The target is a bacterial anti-sigma factor antagonist.

Target sequence: MPMKINRRQQNGVTILDLSGTITVGEGDIELREAVNDEMENGTRNLLLNCASVTTIDSAGVGGLVSSYTTAQKRGGNLKLLNLSQRANNLLVITKLMSVFEIHDDEKEAVASF

Starting antibody Fv, with each chain numbered sequentially and its residues prefixed H: (heavy) or L: (light): VH: QVQLKESGPGLVAPSQSLSITCTVSGFSLTRYTVNWVRQPPGKGLEWLGMILSGGSTLYNSALKSRLSISKDNSKSQVFLKMNSLHTDDTARYYCARNERSAMAYWGQGTTLTVSS VL: DIQMTQSPASLSASVGETVTITCRASGNVEDLVAWYQQKQGKSPQLLVYYADNLADGVPSRFSGSGSGTQYSLKINSLQPEDFGSYYCQHSLLIPHTFGGGTKLEIK

Folding the sequences together gives this model.
Amino acid sequence: MPMKINRRQQNGVTILDLSGTITVGEGDIELREAVNDEMENGTRNLLLNCASVTTIDSAGVGGLVSSYTTAQKRGGNLKLLNLSQRANNLLVITKLMSVFEIHDDEKEAVASF
Amino acid sequence: QVQLKESGPGLVAPSQSLSITCTVSGFSLTRYTVNWVRQPPGKGLEWLGMILSGGSTLYNSALKSRLSISKDNSKSQVFLKMNSLHTDDTARYYCARNERSAMAYWGQGTTLTVSS
Amino acid sequence: DIQMTQSPASLSASVGETVTITCRASGNVEDLVAWYQQKQGKSPQLLVYYADNLADGVPSRFSGSGSGTQYSLKINSLQPEDFGSYYCQHSLLIPHTFGGGTKLEIK
């Protein structure tokens, strides 16, 4: 399923609702571009909602790391919401859990900014 | 003002256990990650592990079997425990708070000597 | 585990000179690199985060650079207060390893 990104706002936080796949050559590029566009347009508080992400591979995890560092280096904050069990396990196996702040509740995530 | 202060036993015999307390002020442990780092005399820095704001713990794999990190959010304290001490564990032990994936605030450290 | 190979291990320089310390990571660390200064008998202090961002209160004569596996700390116009030890660290994968350190001495 092709990657789809829906943008919304909640209490000064920009939320990107991701659906579909974050894999090499498809969704990973769209993710990197969407985050970069947000930072260039002045967004500083960015929440990636992963509830509808069906597939992620190691290239997709690389896309998340790259998006995180892009946002943080521009003085922003990027956080994750509703990461699937498979994606969480991939972060554990790759030892990347310390990179991300991950939430399972949107209200709490938005309040954390 | 963000402050961290380590306190520990100073001198401990080999094979015993270490318990060091990091007391923090000026911030909530529910919002920030705290790291433990040590430095043997005349040597470099070694990352030991961290406790995330949500309470999850991550450890240096070389020491994982002997380390335990915990915290009490209401008392503003982070705890480092280390079992089966060796003389090689002699070091200054620091706690440090993360900011932007780096340790921006450090305690003054507390010296542990492991000797019979 | 990602190792940080820091060089040189020691360095002597005169006040007013420019020096560069390097760190090579054994794998890509995605710019999650910090630099610390430690003066004799004191705690480390953060100088640089995310490879090239100066921490608050750090003089502008310090600068960080690099990407991927190669990172550097540059100190322009050395001052007497700059001597001490310097450490790089990555924070991508656990363990968050430090470089071996560089002792900077003033001639």

Every structure and binding outcome described here is a computational prediction, not a measurement.

The first design is H:S101I/L:S91Q. In the starting antibody, our initial incumbent, H:Ser101 hydrogen-bonds to the target's Tyr68, while L:Ser91 only grazes its Ser98 and Val99. The pair is predicted to be deleterious. No reliable binding mode emerges, so the cause is unclear, though isoleucine cannot supply serine's side-chain hydrogen bond.

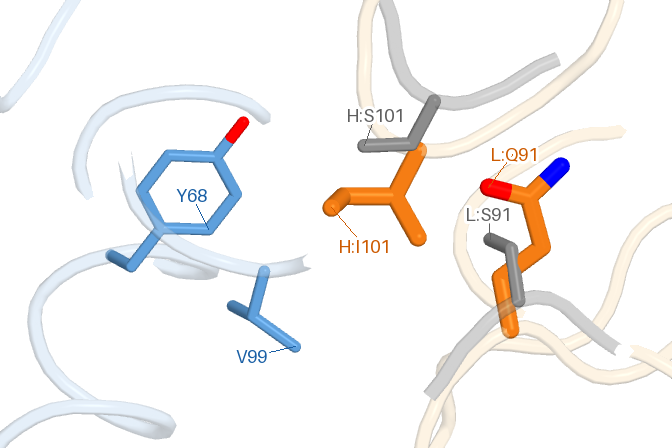
H:S101I/L:S91Q with target Tyr68 and Val99; in close-ups, old side chains are gray, new ones orange and target residues blue. The close-ups each come from a single predicted structure, whose polar contacts are dashed; the discussion ignores those that don't recur across predictions.

L:L92M replaces a CDR-L3 leucine that rests against the target's Leu96. Predicted affinity decreases, and the antibody's placement is uncertain. Possibly this hydrophobic contact suits branched leucine better than flexible methionine.

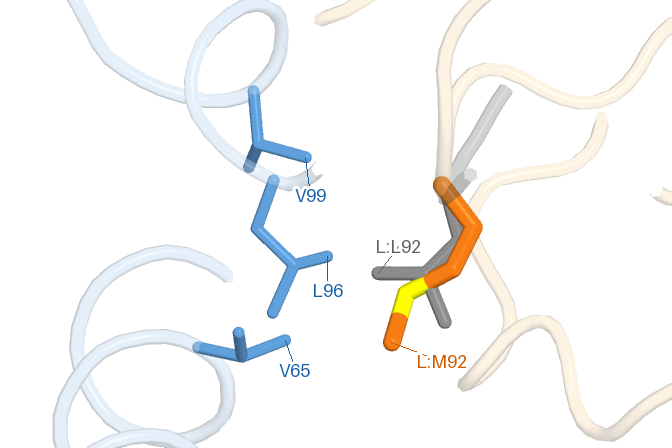
L:L92M with target Val65, Leu96 and Val99.

H:R31S/L:L92G changes the same leucine along with H:Arg31, which hydrogen-bonds to the backbone of target Ser112. This is predicted to diminish binding. The modelled complex is too uncertain to interpret, although glycine has no side chain to offer Leu96.

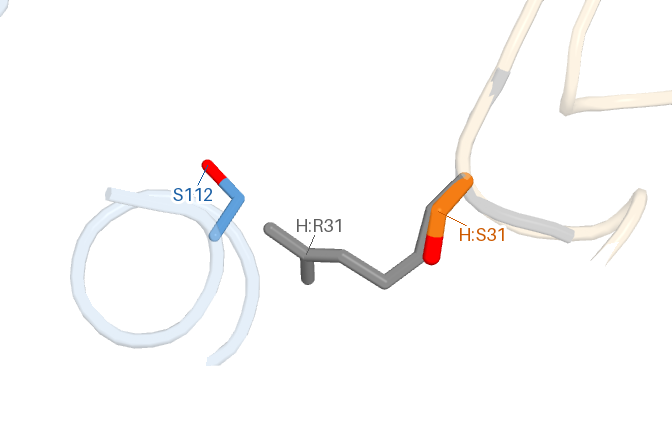
H:R31S, laid onto the incumbent's pose, with target Ser112.

In H:R31Y/L:N53D, the arginine that reaches Ser112 becomes tyrosine, and an asparagine at the fringe of target Lys73 becomes aspartate. The combination is predicted to be harmful. An acid near a lysine sounds attractive, but there is no dependable structure to show whether they meet, or which change is responsible.

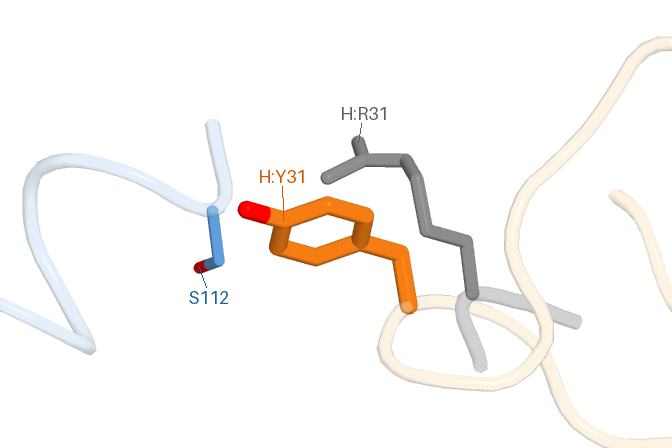
H:R31Y with target Ser112.

Next comes L:E30F, at a CDR-L1 glutamate lying against Val65 in a target helix. Predicted affinity increases greatly, making this the incumbent. The phenylalanine covers Gly62 as well as Val65, and its backbone hydrogen-bonds to Thr69. Glycine leaves room on the helix surface and valine is nonpolar, which probably suits a flat ring better than a carboxylate. Elsewhere, L:Leu92 reaches Val65 and L:Asn53 bonds to the Lys73 backbone, while H:Arg31 lets go of Ser112.

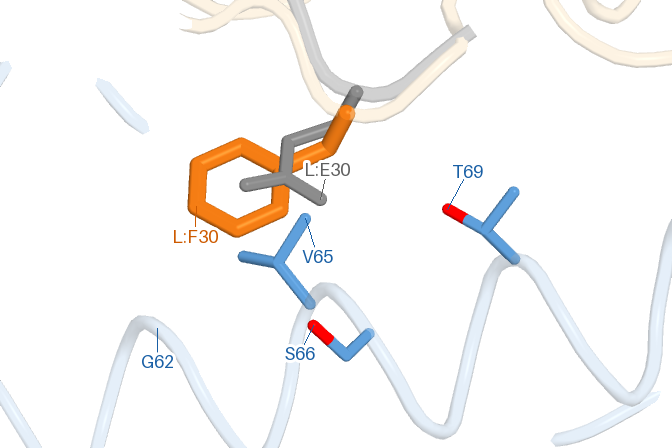
L:E30F with target Gly62, Val65, Ser66 and Thr69.

H:R100Q/L:I94W alters both CDR3 loops. H:Arg100 lies against target Gly75 and bonds to the Gly76 backbone; L:Ile94 touches Lys95 and shares a backbone-to-backbone hydrogen bond with it. The design is predicted to be deleterious. Tryptophan keeps that bond and spreads onto Val92 and Met97, but glutamine finds no lasting partner, and H:Leu58 leaves Met97. Either arginine's lost reach or tryptophan's bulk could be the cost.

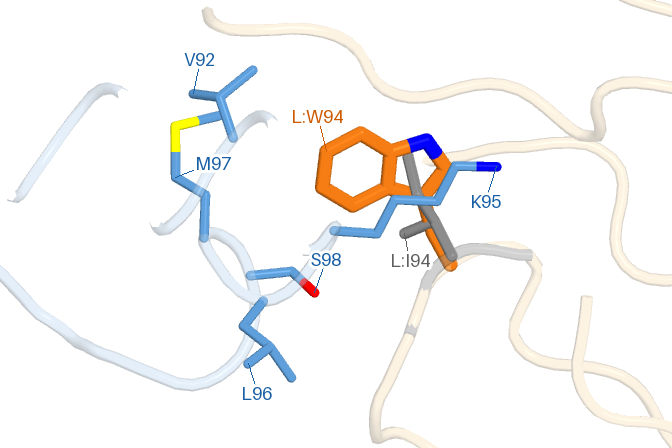
L:I94W with target Val92, Lys95, Leu96, Met97 and Ser98.

L:V29I enlarges a CDR-L1 residue that makes no consistent contact with the target. It is predicted to be neutral, and the incumbent stays. Isoleucine does not engage the target either, so the extra carbon apparently matters little.

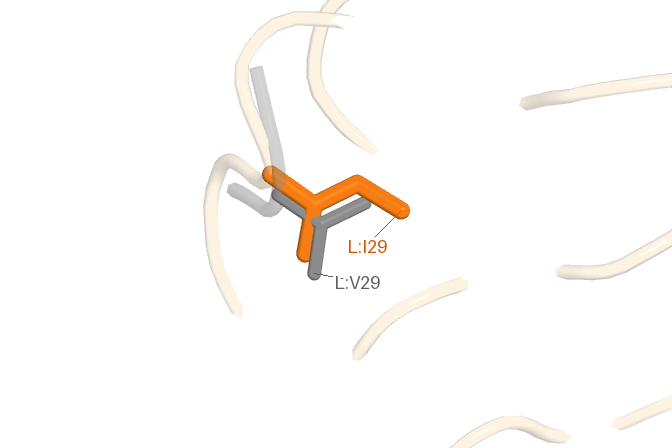
L:V29I, with no target residue near enough to draw.

H:R100L/L:D31I puts hydrophobic side chains in place of the arginine at Gly75 and Gly76 and an aspartate salt-bridged to target Lys73. Predicted affinity decreases sharply, with no trustworthy binding mode. Neither replacement can form side-chain hydrogen bonds or salt bridges, a plausible cause, though their effects cannot be separated.

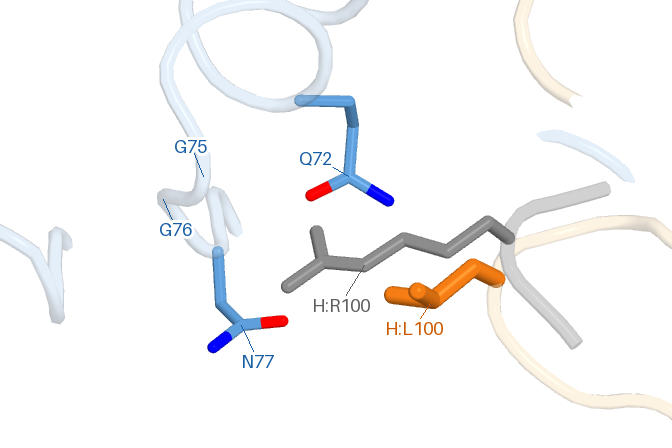
H:R100L with target Gln72, Gly75, Gly76 and Asn77.

H:E99Q/L:I94T combines a CDR-H3 glutamate that has no regular target partner with the isoleucine beside Lys95. The pair is predicted to boost binding and joins L:E30F in the incumbent. Threonine keeps the backbone bond but gives up the packing, and glutamine stays out of contact. H:Leu58 also loses Met97, and L:Leu93 loses Leu96. These contacts do not explain the gain, which could come from either change.

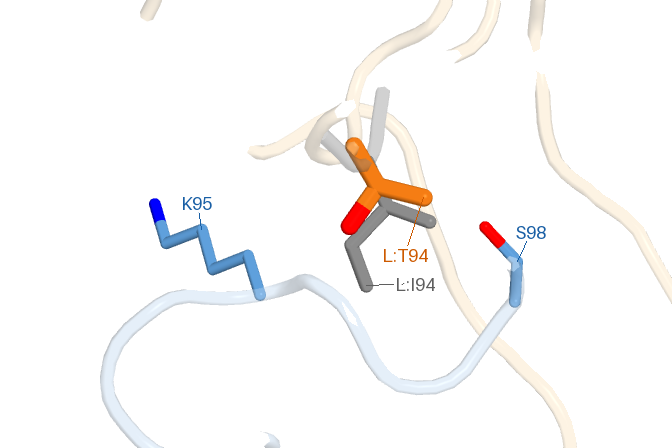
L:I94T with target Lys95 and Ser98.

L:F30M/L:L93M swaps in methionine for the ring now covering Gly62, Val65 and Ser66, and for a leucine against Lys95. This is predicted to be harmful. L:Met93 still touches Lys95, but L:Met30 misses Gly62, suggesting that a slender chain covers the helix less well than a ring. L:Tyr50 gains a hydrogen bond to Tyr68, while H:Arg100 loses one to the Gln72 backbone.

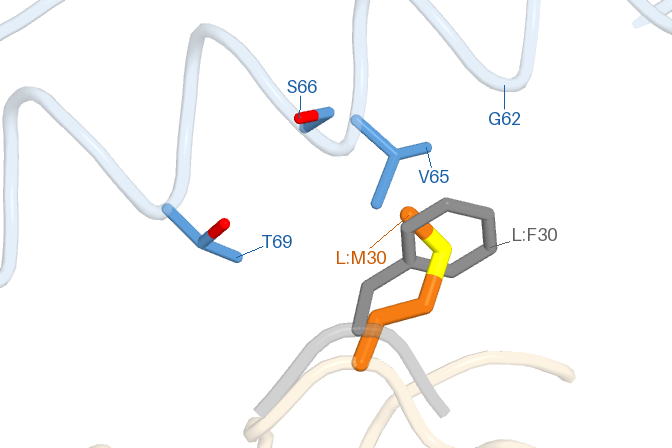
L:F30M with target Gly62, Val65, Ser66 and Thr69.

H:R100E reverses the charge of the arginine, which in this incumbent bonds to the backbones of target Gln72 and Gly76. The change is predicted to diminish binding. Glutamate merely brushes Gln72. Backbone carbonyls need a hydrogen-bond donor, and arginine's long reach probably supplies what glutamate cannot, consistent with the designs carrying the shorter glutamine or nonpolar leucine here.

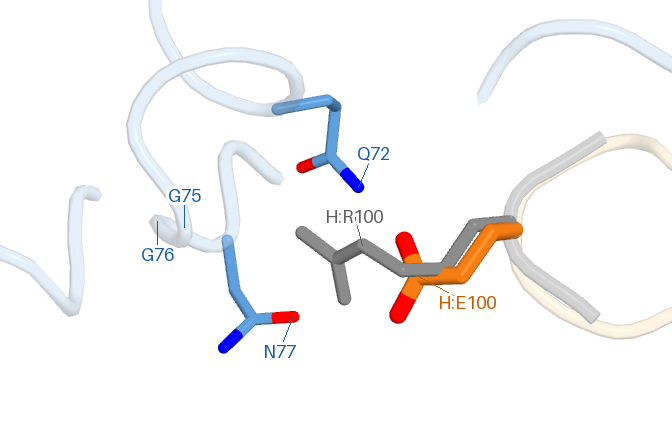
H:R100E with target Gln72, Gly75, Gly76 and Asn77.

With H:S101N/L:L93Q, amides replace the serine bonded to Tyr68 and the leucine touching Lys95. The result is predicted to be beneficial, and both changes enter the incumbent. Asparagine retains the Tyr68 bond, nestles against that residue and adds a bond to the Val99 backbone, while glutamine preserves the Lys95 contact. An amide's ability to both donate and accept may let H:Asn101 bridge these sites, but neither change is tested alone.

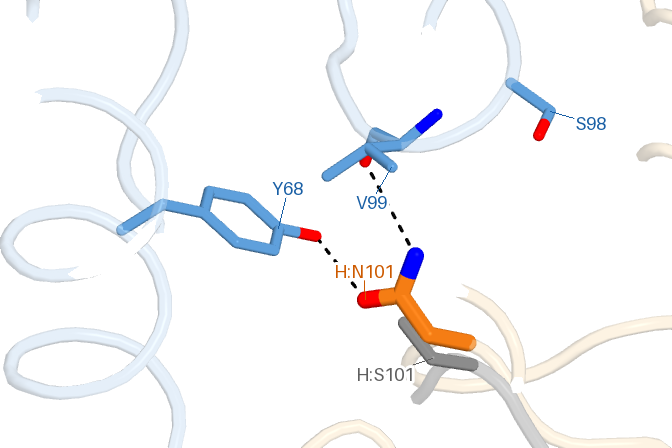
H:S101N with target Tyr68, Ser98 and Val99.

L:D31Y/L:L32A changes neighbors in CDR-L1: the aspartate paired with Lys73 and a leucine seated on target Thr69 and Val99. It is predicted to be strongly deleterious. Tyrosine touches Thr69 and Lys73 without a salt bridge, and alanine falls out of contact. The heavy chain picks up Glu108 and Ala111, but H:Arg100 loses bonds to Gln72 and Asn77, and H:Leu52 leaves Ser98. Losing the charge pair and the hydrophobic support together may shift the whole antibody.

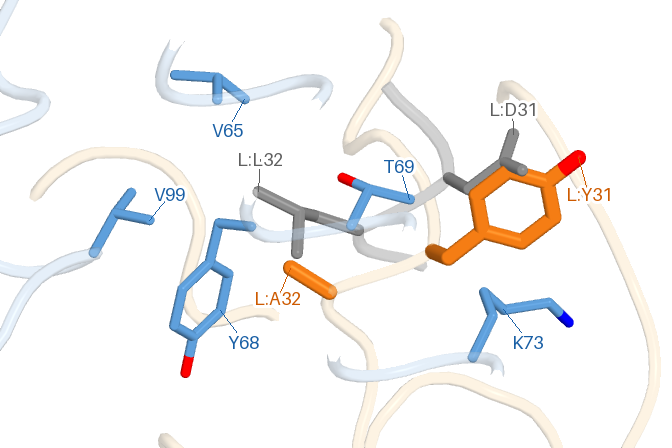
L:D31Y/L:L32A with target Val65, Tyr68, Thr69, Lys73 and Val99.

L:D52K reverses another aspartate that forms a salt bridge with target Lys73. It is predicted to be harmless, though no improvement, and is not kept. The new lysine simply lies alongside Lys73. This bridge seems dispensable, perhaps because L:Asp31 can still pair with that charge.

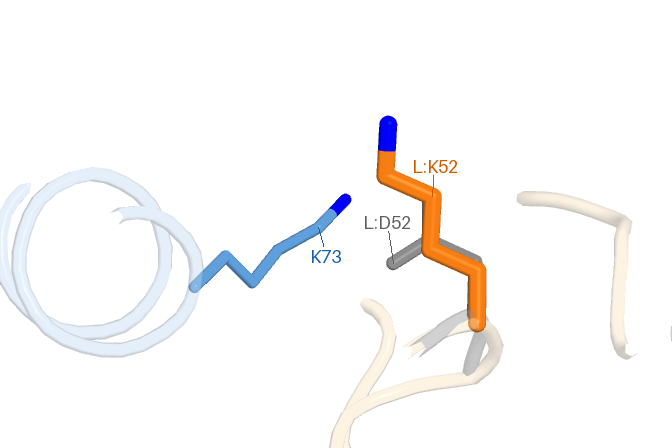
L:D52K with target Lys73.

H:L52N/L:N53Y replaces a CDR-H2 leucine resting on target Ser98 and the asparagine bonded to the Lys73 backbone. Predicted affinity decreases. Tyrosine keeps that bond and adds packing, but H:Asn52 disengages. Despite new contacts at Ser98 and Thr94, CDR-H3 loses its bonds to Gln72, Asn77 and Val99, which may outweigh those gains.

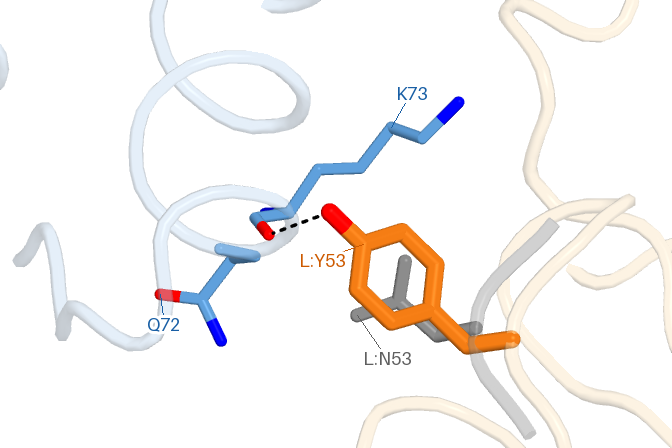
L:N53Y with target Gln72 and Lys73.

H:N101P/L:Q93N changes the asparagine linking Tyr68 and Val99 and shortens the glutamine against Lys95. The pair is predicted to diminish binding. L:Asn93 holds its contact, whereas proline has no persistent partner and neighboring H:Arg100 loses Gln72. Proline is the likelier cause, since it cannot donate hydrogen bonds and constrains the loop.

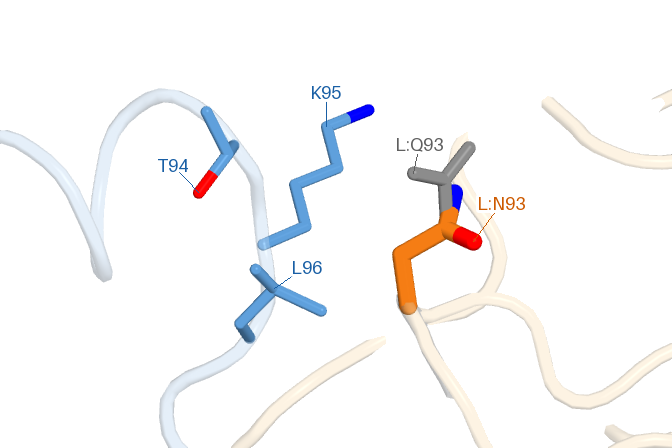
L:Q93N with target Thr94, Lys95 and Leu96.

H:L58N/L:Y50W alters a leucine that just skims Ser98 and a CDR-L2 tyrosine that bonds to target Gln72 and lies against Gln72 and Lys73. This is predicted to be harmful. Asparagine is out of contact, and tryptophan keeps the packing without the hydrogen bond. L:Gln93 gains Leu96, but H:Arg100 loses its bonds to Gln72, Gly76 and Asn77. The larger ring may disturb this shared polar site.

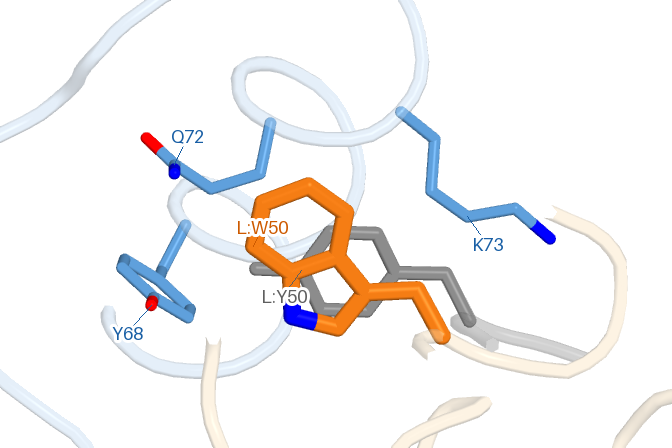
L:Y50W with target Tyr68, Gln72 and Lys73.

The best design overall carries H:E99Q/H:S101N/L:E30F/L:L93Q/L:I94T. It is predicted to bind far better than the starting antibody, with a confidently modelled interface.

Its sequence is: VH: QVQLKESGPGLVAPSQSLSITCTVSGFSLTRYTVNWVRQPPGKGLEWLGMILSGGSTLYNSALKSRLSISKDNSKSQVFLKMNSLHTDDTARYYCARNQRNAMAYWGQGTTLTVSS VL: DIQMTQSPASLSASVGETVTITCRASGNVFDLVAWYQQKQGKSPQLLVYYADNLADGVPSRFSGSGSGTQYSLKINSLQPEDFGSYYCQHSLQTPHTFGGGTKLEIK

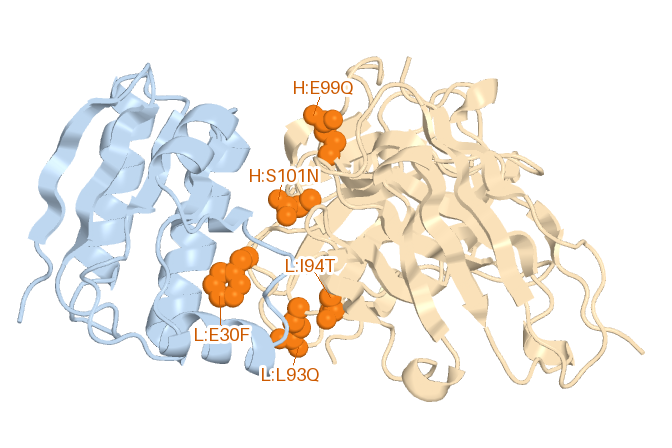
The final complex, with the target pale blue, the antibody pale orange and side chains that differ from the start as orange spheres.

The predictions favor a binder that covers the target's helix with nonpolar side chains and meets the nearby backbone with hydrogen bonds. The clearest preference is phenylalanine at L:30, over Gly62, Val65 and Ser66. Beside it, they favor leucine at L:92 against Val65 and Leu96, and at L:32 against Thr69 and Val99. In CDR-H3, they favor arginine at H:100 for Gln72, Gly76 and Asn77, and asparagine at H:101 for Tyr68 and Val99.

Around Gln72 and Lys73, the predictions support keeping L:Tyr50 and L:Asp31, and at Ser98 keeping H:Leu52, although that evidence comes from paired changes. Near Lys95, the backbone bond from L:94 persists with each side chain tried, and polar residues at L:93 and L:94 are accommodated. L:29 and L:52 tolerate the changes made there.

The predictions discourage an acid at L:30 or H:100, methionine at L:92, and side chains that cannot hydrogen-bond at H:101. They also warn against adding bulk just to gain contacts: designs that add aromatic packing while losing the hydrogen bonds of CDR-H3 consistently have lower predicted affinity.